The binder covers a largely hydrophobic patch of β-sheet, ringed by charged side chains and flanked by a helix, on a barstar family protein from an unclassified Streptomyces. The structures and binding effects described here are computed rather than measured.

Target sequence: MVDRLPVDEVAPESGLLYVARLDGRRMGDRDGVFARFQEELRLPDYFGWNWDALIDCLRDLRWLGAERCLLVVEHAEALLADHPGERAELLETLERLSAGSAGGAGRGRVPLRVVLLAD

Starting binder, 70 residues: MKLSRADLFRALIQLANELDEDSPDSSGFIFDVRYDRDDGSFRIEPRSILPGQEEAVEKAIAFIERLNRQ

Predicted structure:
């Protein structure tokens, strides 16, 4: 329940928060990344299963019905561990998307925060 | 007492809510949190510090330090 539904009792002025938990152990390659993102962020049926399509979805997120989004990547050391180029590109993209939403959410985008949790 | 996985997740949600309330312009940073299972402590290493993120990073570090003292 907690990892898929908004919890807004803590910060009602900040708006409804959608929390996604992404298991890095299931994201060792791009297919795993696309599958976990599609499932946990409820990506629309038109998601094209490529990096550009994923980035476009992450810029939008309006289908979630929330006003802000928190992504937690669990076991983050396993995320694309054998694909360091793709790992670096994904993390760099998430950093840019997270930074780009600050103060610029006036286009109806859902602001995004990302936490990489290693254990 | 070591935190359960559920308690850790709840703490990260609380951190996100505090940052959005106290530092709304900082909503766009990403950071690494590492949990040491042997001593039950957390470390935080911000991946990037963009202009305007310094306050949020300081708050996140302070939050993790409070968590570790519990």
């Amino acid at each position: 329940m907690v990892d898929r539904l908004p919890v807004d009792e803590v910060a009602p002025e900040s708006g409804l928060l959608y929390v996604a938990r992404l298991d890095g152990r299931r994201m060792g390659d791009r297919d795993g990344v696309f599958a976990r993102f599609q499932e946990e962020l409820r990506l629309p049926d038109y998601f094209g299963w490529n990096w550009d399509a994923l980035i476009d979805c992450l810029r939008d997120l309006r289908w979630l019905g929330a006003e802000r989004c928190l992504l937690v990547v669990e076991h983050a050391e396993a995320l694309l561990a054998d694909h360091p180029g793709e790992r670096a590109e994904l993390l760099e993209t998430l950093e840019r998307l997270s930074a780009g939403s600050a103060g610029g959410a006036g286009r109806g985008r859902v602001p995004l925060r990302v936490v990489l949790l290693a254990d | 007492m070591k935190l359960s996985r559920a308690d850790l997740f709840r703490a990260l949600i609380q951190l996100a809510n505090e940052l959005d309330e106290d530092s709304p312009d900082s909503s766009g940073f990403i950071f690494d949190v590492r949990y040491d299972r042997d001593d039950g402590s957390f470390r935080i290493e911000p991946r990037s510090i963009l202009p305007g993120q310094e306050e949020a990073v300081e708050k996140a570090i302070a939050f993790i330090e409070r968590l570790n003292r519990q």

The binder's first helix lies across target V19, L70, V72, V115 and L117, while its first strand pairs with the target's backbone at L116 and A118. Each mutant is made from, and compared with, the best design so far, called the parent.

## Mutant 1: F29W, I30M, L50Q

When introduced together, F29W, I30M and L50Q are predicted to improve binding. On the binder's strand, F29 only grazes the target, whereas the larger W29 rests against target L70, R113 and V115 and forms a backbone hydrogen bond with V114. M30 keeps the isoleucine's contacts with target L94, E95, V114 and L116, and Q50, in a loop, leaves target A99. The tryptophan is the likeliest contributor, though it is not tested alone. This mutant becomes the parent.

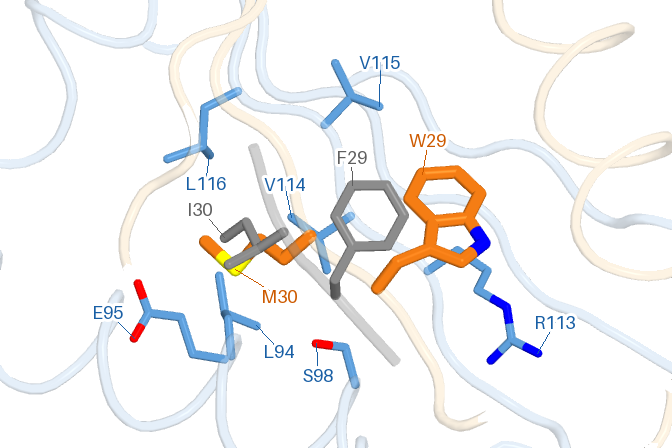
I30M and F29W near target L94, E95 and R113 to L116, with old side chains gray, new ones orange and target residues blue. Throughout, dashed lines are the polar contacts of just the one model drawn; the description keeps to bonds found in a majority of the models.

## Mutant 2: G28E, R34K, R37S, S48A

It would seem that G28E, R34K, R37S and S48A leave predicted affinity far lower. No reliable bound structure emerges, so the new contacts are unknown. In the parent, G28 hydrogen-bonds to the backbone of target S98, where a glutamate may not fit, and R37 to the backbone of target D119, which a serine may not reach. The parent stays.

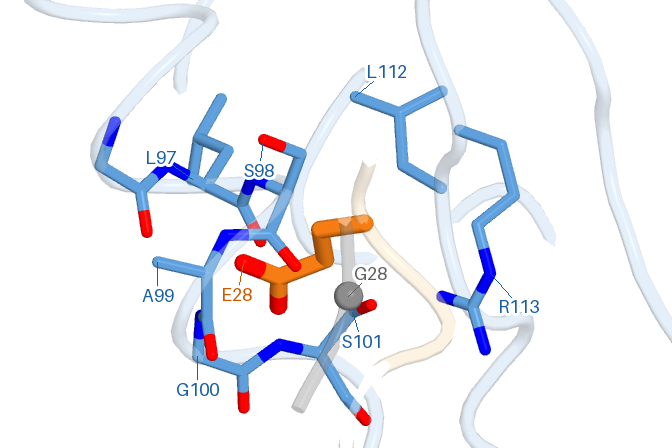
G28E beside target R96 to S101, L112 and R113, with the mutant laid onto the parent's pose.

## Mutant 3: A6D

Following A6D, the target is expected to be bound far better than by the parent. A6, on the binder's helix, has no lasting contact, but D6 forms a salt bridge with target R21. Nearby, binder R5 settles against target E74 and H75, and binder L8 against D119, although binder R37 loses its hydrogen bond. Pairing a charge at the rim of the hydrophobic patch probably secures this end of the helix. A6D is carried forward.

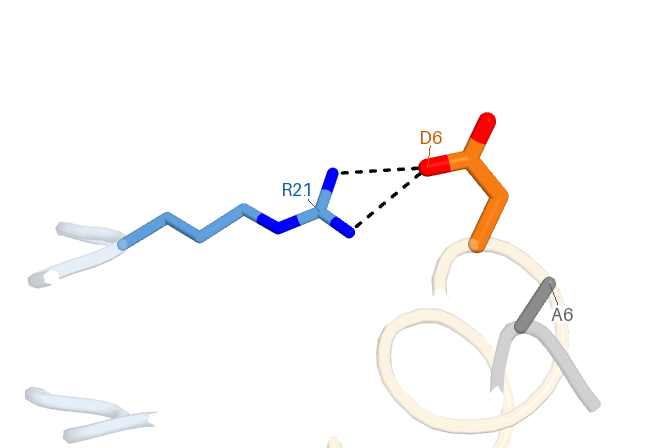
A6D and target R21.

## Mutant 4: S27P

The binder bearing S27P is predicted to stick about as well as the parent. S27, in the loop before the strand, brushes target S98 and R113; P27 adds only glancing contact with A99 and G100. The loop apparently tolerates a rigid residue without profiting from it. The edit is not kept.

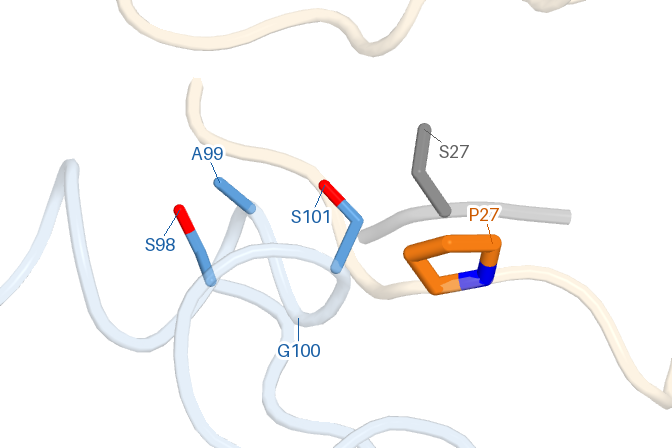
S27P beside target S98 to S101.

## Mutant 5: D6H, F9H, Q70E

The computed affinity of the D6H, F9H, Q70E variant probably sinks far below the parent's. H6 loses the bridge to target R21. F9, on the helix, spans target V19, R21 and V72, but the more polar H9 retains only R21. The terminal residue 70 loses a faint contact. The binder shifts, and its R5 parts from target E74, H75 and D119. Losing charge pairing and hydrophobic cover together plausibly loosens the helix. The parent stays.

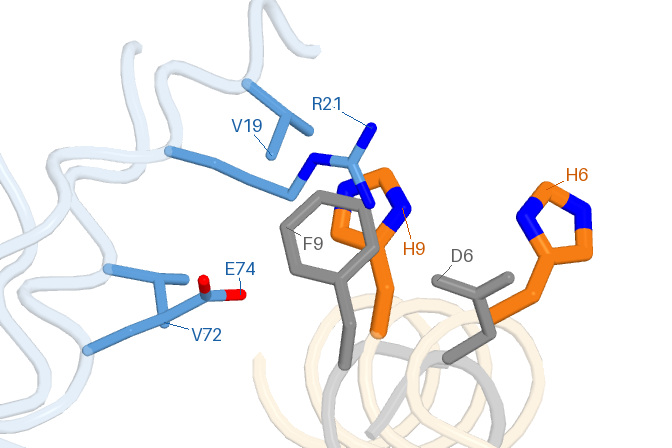
F9H and D6H near target V19, R21, V72 and E74.

## Mutant 6: I13V

Per the model, I13V probably leaves recognition of the target intact. Either side chain reaches from the helix to target V19, so isoleucine's extra carbon appears dispensable. The hydrogen bond between binder G28 and target S98 also disappears, at no evident net cost. The parent is unchanged.

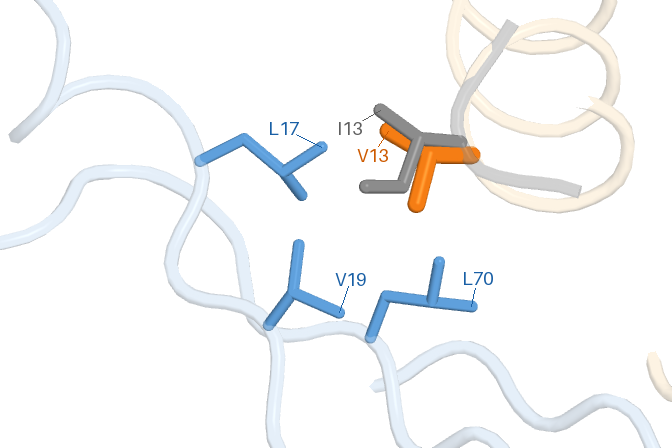
I13V near target L17, V19 and L70.

## Mutant 7: I13V, S23Y, D32V, S48G

When introduced into the parent, I13V, S23Y, D32V and S48G improve predicted binding. V13 still touches target V19, and loop residue 23 has no stable contact before or after. V32 replaces a charge beside target L116 with a hydrophobic side chain well suited to a strand. In a loop, G48 trades serine's contact with target E95 for a backbone hydrogen bond to it. Binder R5 and L8 lose some contacts. Since I13V alone is neutral, the gain probably lies among the other edits. All four enter the new parent.

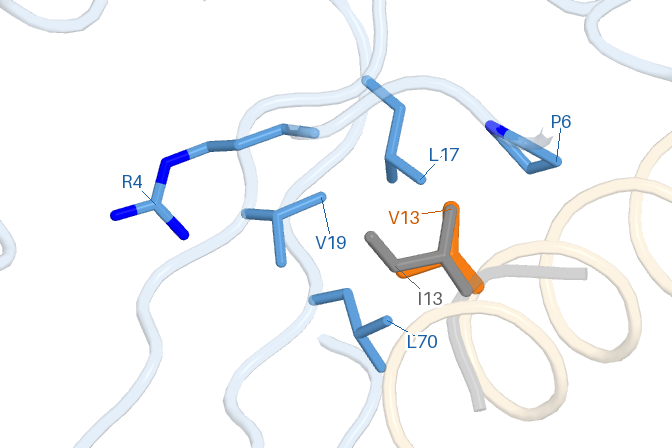
I13V with target R4, P6, L17, V19 and L70.

## Mutant 8: R10Y, V13Y, S26W, F31Q

R10Y, V13Y, S26W and F31Q would seem to leave computed affinity far lower. The complex cannot be modelled with confidence. In the parent, R10 and S26 have little or no contact, V13 meets target V19, and F31 pairs with the target's backbone at V114 and L116. Tyrosine may crowd a site that accepts valine or isoleucine, and glutamine may destabilize the strand, but neither idea is tested separately. The parent stays.

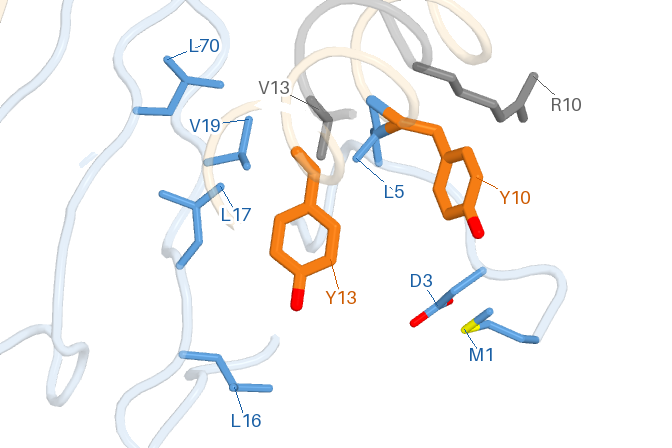
V13Y and R10Y near target L5, L16, L17, V19 and L70.

## Mutant 9: N17R, S26D, W29P, M30G

Following N17R, S26D, W29P and M30G, the target is expected to be bound far worse than by the parent. R17 exchanges a hydrogen bond to target R68 for contact with target L17, and D26 drifts from target R113. P29 keeps none of the tryptophan's packing and, lacking an amide hydrogen, pairs poorly in a sheet; the bond to target V114 gives way to one with R113. G30 has no side chain to fill the space between target L94 and L116. The strand probably loses both its shape and its anchors. The edits are discarded.

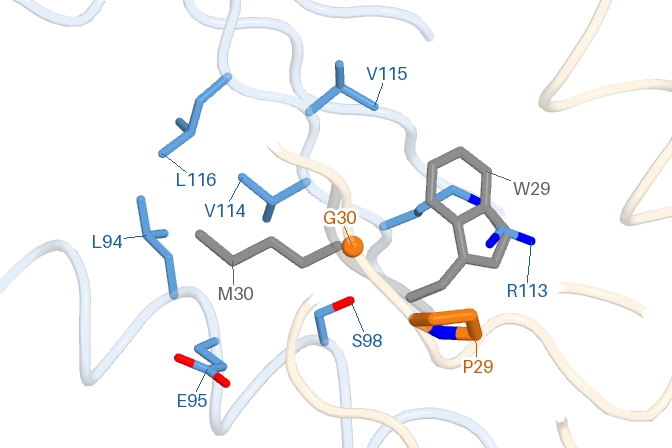
W29P and M30G near target L94, E95, S98 and R113 to L116.

## Mutant 10: D6F, W29L, R47T

The binder bearing D6F, W29L and R47T is predicted to stick far worse than the parent. F6 cannot form the salt bridge with target R21, and loop residue T47 gives up the one with target E95. L29 merely skims target R113 and V114, leaving L70 and V115. Hydrophobicity alone seems insufficient at position 29, although the lost charges may account for much of the decline. The parent stays.

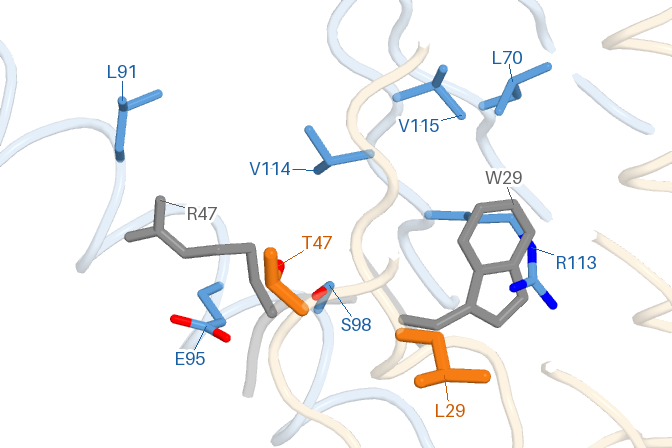
W29L and R47T near target L70, E95 and R113 to V115.

## Mutant 11: D20Y, S27G, G28N

The D20Y, S27G, G28N variant's modelled affinity probably falls far below the parent's. Y20, on the helix, touches target R68 and R113 and hydrogen-bonds to E67, but forfeits the aspartate's salt bridges to those arginines. G27 gains a backbone hydrogen bond to target R113, while N28 replaces the bond to target S98 with bonds to the backbone of L97 and L112. The new contacts apparently cannot offset the lost charge pairing or possible strain at position 28. None of the edits is kept.

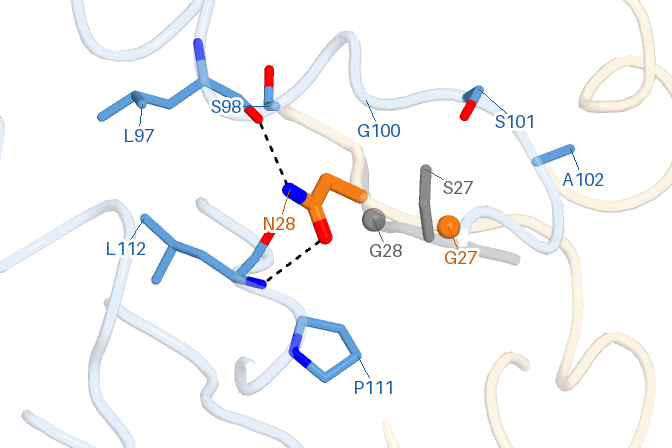
G28N and S27G near target L97, S98, G100, P111 and L112.

## Mutant 12: V33S, R34M, Q50K

Per the model, V33S, R34M and Q50K probably impair recognition severely. V33 lies against target L117 and pairs with the backbone of L116 and A118; S33 does neither. M34, where arginine had only slight contact, takes up a backbone bond to target A118, and K50 eases away from target A99. Binder W29 also loses target L70 and R113. A small polar residue at 33 may unseat the whole strand. The parent stays.

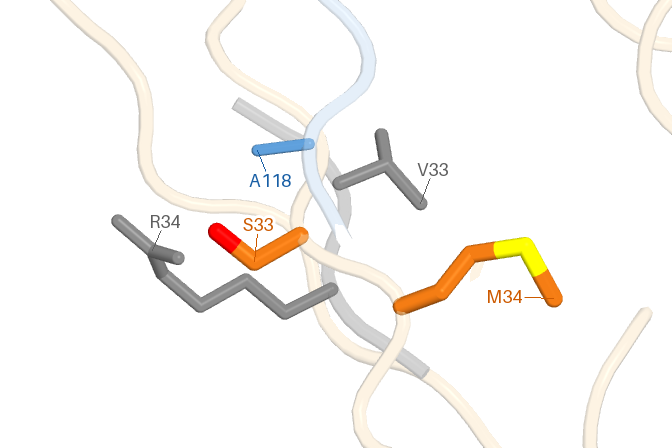
V33S and R34M beside target A118, with the old binder laid onto the new pose.

## Mutant 13: F9W, F31E, V32A, R34E

When introduced together, F9W, F31E, V32A and R34E are predicted to impair binding greatly. No dependable pose is found. Tryptophan may be too large for F9's place over target V19, R21 and V72. The other edits remove hydrophobic bulk from the strand beside target L116 and add negative charge toward target D119. Any of these could be responsible, and the parent is retained.

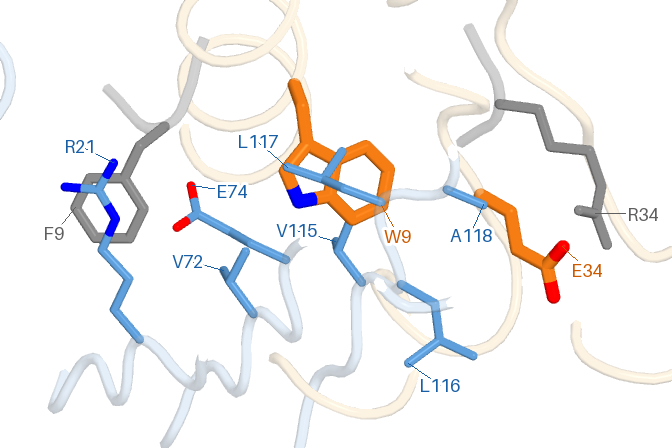
F9W and R34E near target R21, V72, E74 and V115 to A118, with the mutant laid onto the parent's pose.

## Mutant 14: F9L, E21A, S26K, Y35F

It would seem that F9L, E21A, S26K and Y35F leave predicted affinity lower. L9 keeps target R21 and V72 but no longer reaches V19, and binder A16 loses target L70. A21 removes a like charge near target E13, K26 only grazes target R113 as serine did, and F35 preserves the backbone bond to target A118. Reduced hydrophobic cover probably outweighs any relief of repulsion. The parent stays.

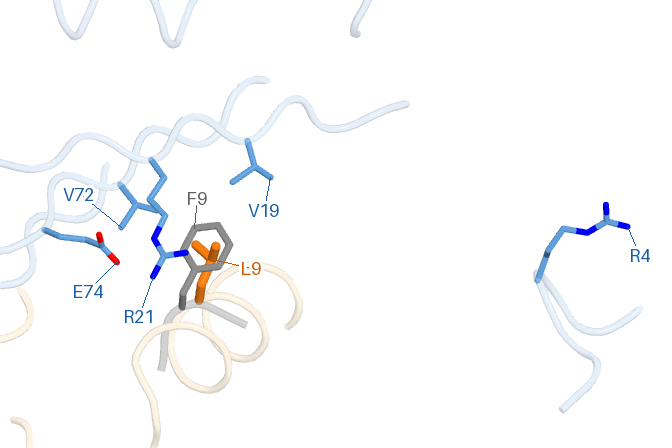
F9L near target V19, R21, V72 and E74.

## Mutant 15: L12Q, E21M, R37I

Following L12Q, E21M and R37I, binding is expected to be far weaker than the parent's. Q12, on the helix, still meets target V115 and L117, but sets a polar amide against hydrocarbon, which is probably costly. M21 removes the like charge near target E13, while I37 abandons the salt bridge that R37 makes with target D119 in this parent. Binder W29 also slips from target L70, R113 and V114. The edits are discarded.

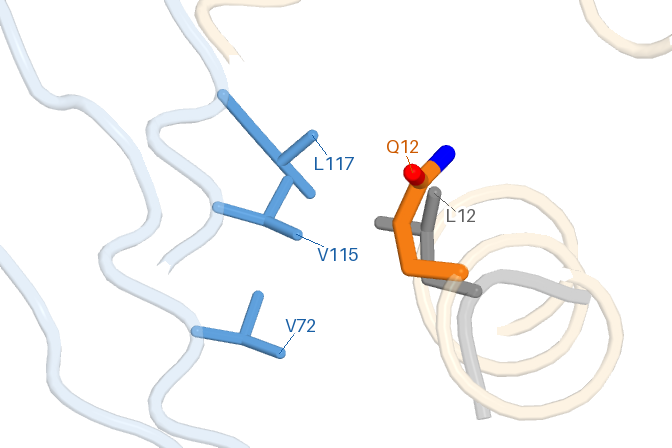
L12Q near target V72, V115 and L117.

## Mutant 16: M30N

The binder bearing M30N is predicted to stick less well than the parent. Methionine reaches target L94, E95, V114 and L116, whereas asparagine retains only V114. With no other edit present, the decline belongs to this position, where a short polar side chain probably leaves the hydrophobic space between the target's helix and strand underfilled. The parent stays.

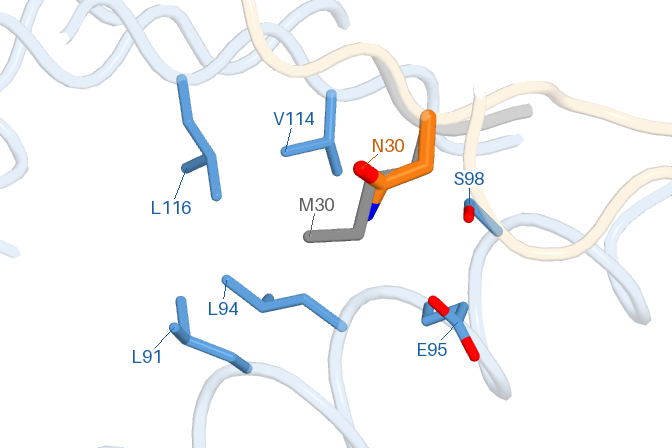
M30N near target L91, L94, E95, S98, V114 and L116.

## The resulting design

The best design is mutant 7, which carries A6D, I13V, S23Y, F29W, I30M, D32V, S48G and L50Q. It is predicted to bind far better than the starting design, with a confidently modelled interface.

Final sequence: MKLSRDDLFRALVQLANELDEDYPDSSGWMFVVRYDRDDGSFRIEPRGIQPGQEEAVEKAIAFIERLNRQ

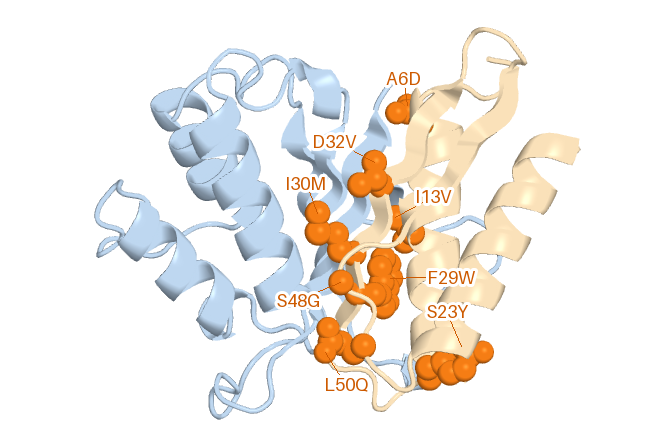
The final complex, with the target pale blue, the binder pale orange and side chains that differ from the start as orange spheres.

The predictions favor a hydrophobic helix face over the target's sheet: leucine at binder positions 8 and 12, phenylalanine at 9, and valine or isoleucine at 13. They also favor a strand paired with target V114 to A118, with glycine leading into it at 28, tryptophan at 29, a sizeable hydrophobic residue such as methionine at 30, phenylalanine at 31 and valine at 32 and 33.

Around this core, the predictions favor complementary charges. The clearest case is binder D6 opposite target R21. Binder D20 faces target R68 and R113, binder R5 and R37 face target D119, and binder R47 faces target E95.

The changes to avoid are polar residues in the hydrophobic core, proline or glycine within the paired stretch of the strand, added bulk at 13 or 28, and loss of the salt bridges. Only positions 6 and 30 have their importance shown by single edits; the other preferences are inferred from contacts and from edits made in combination.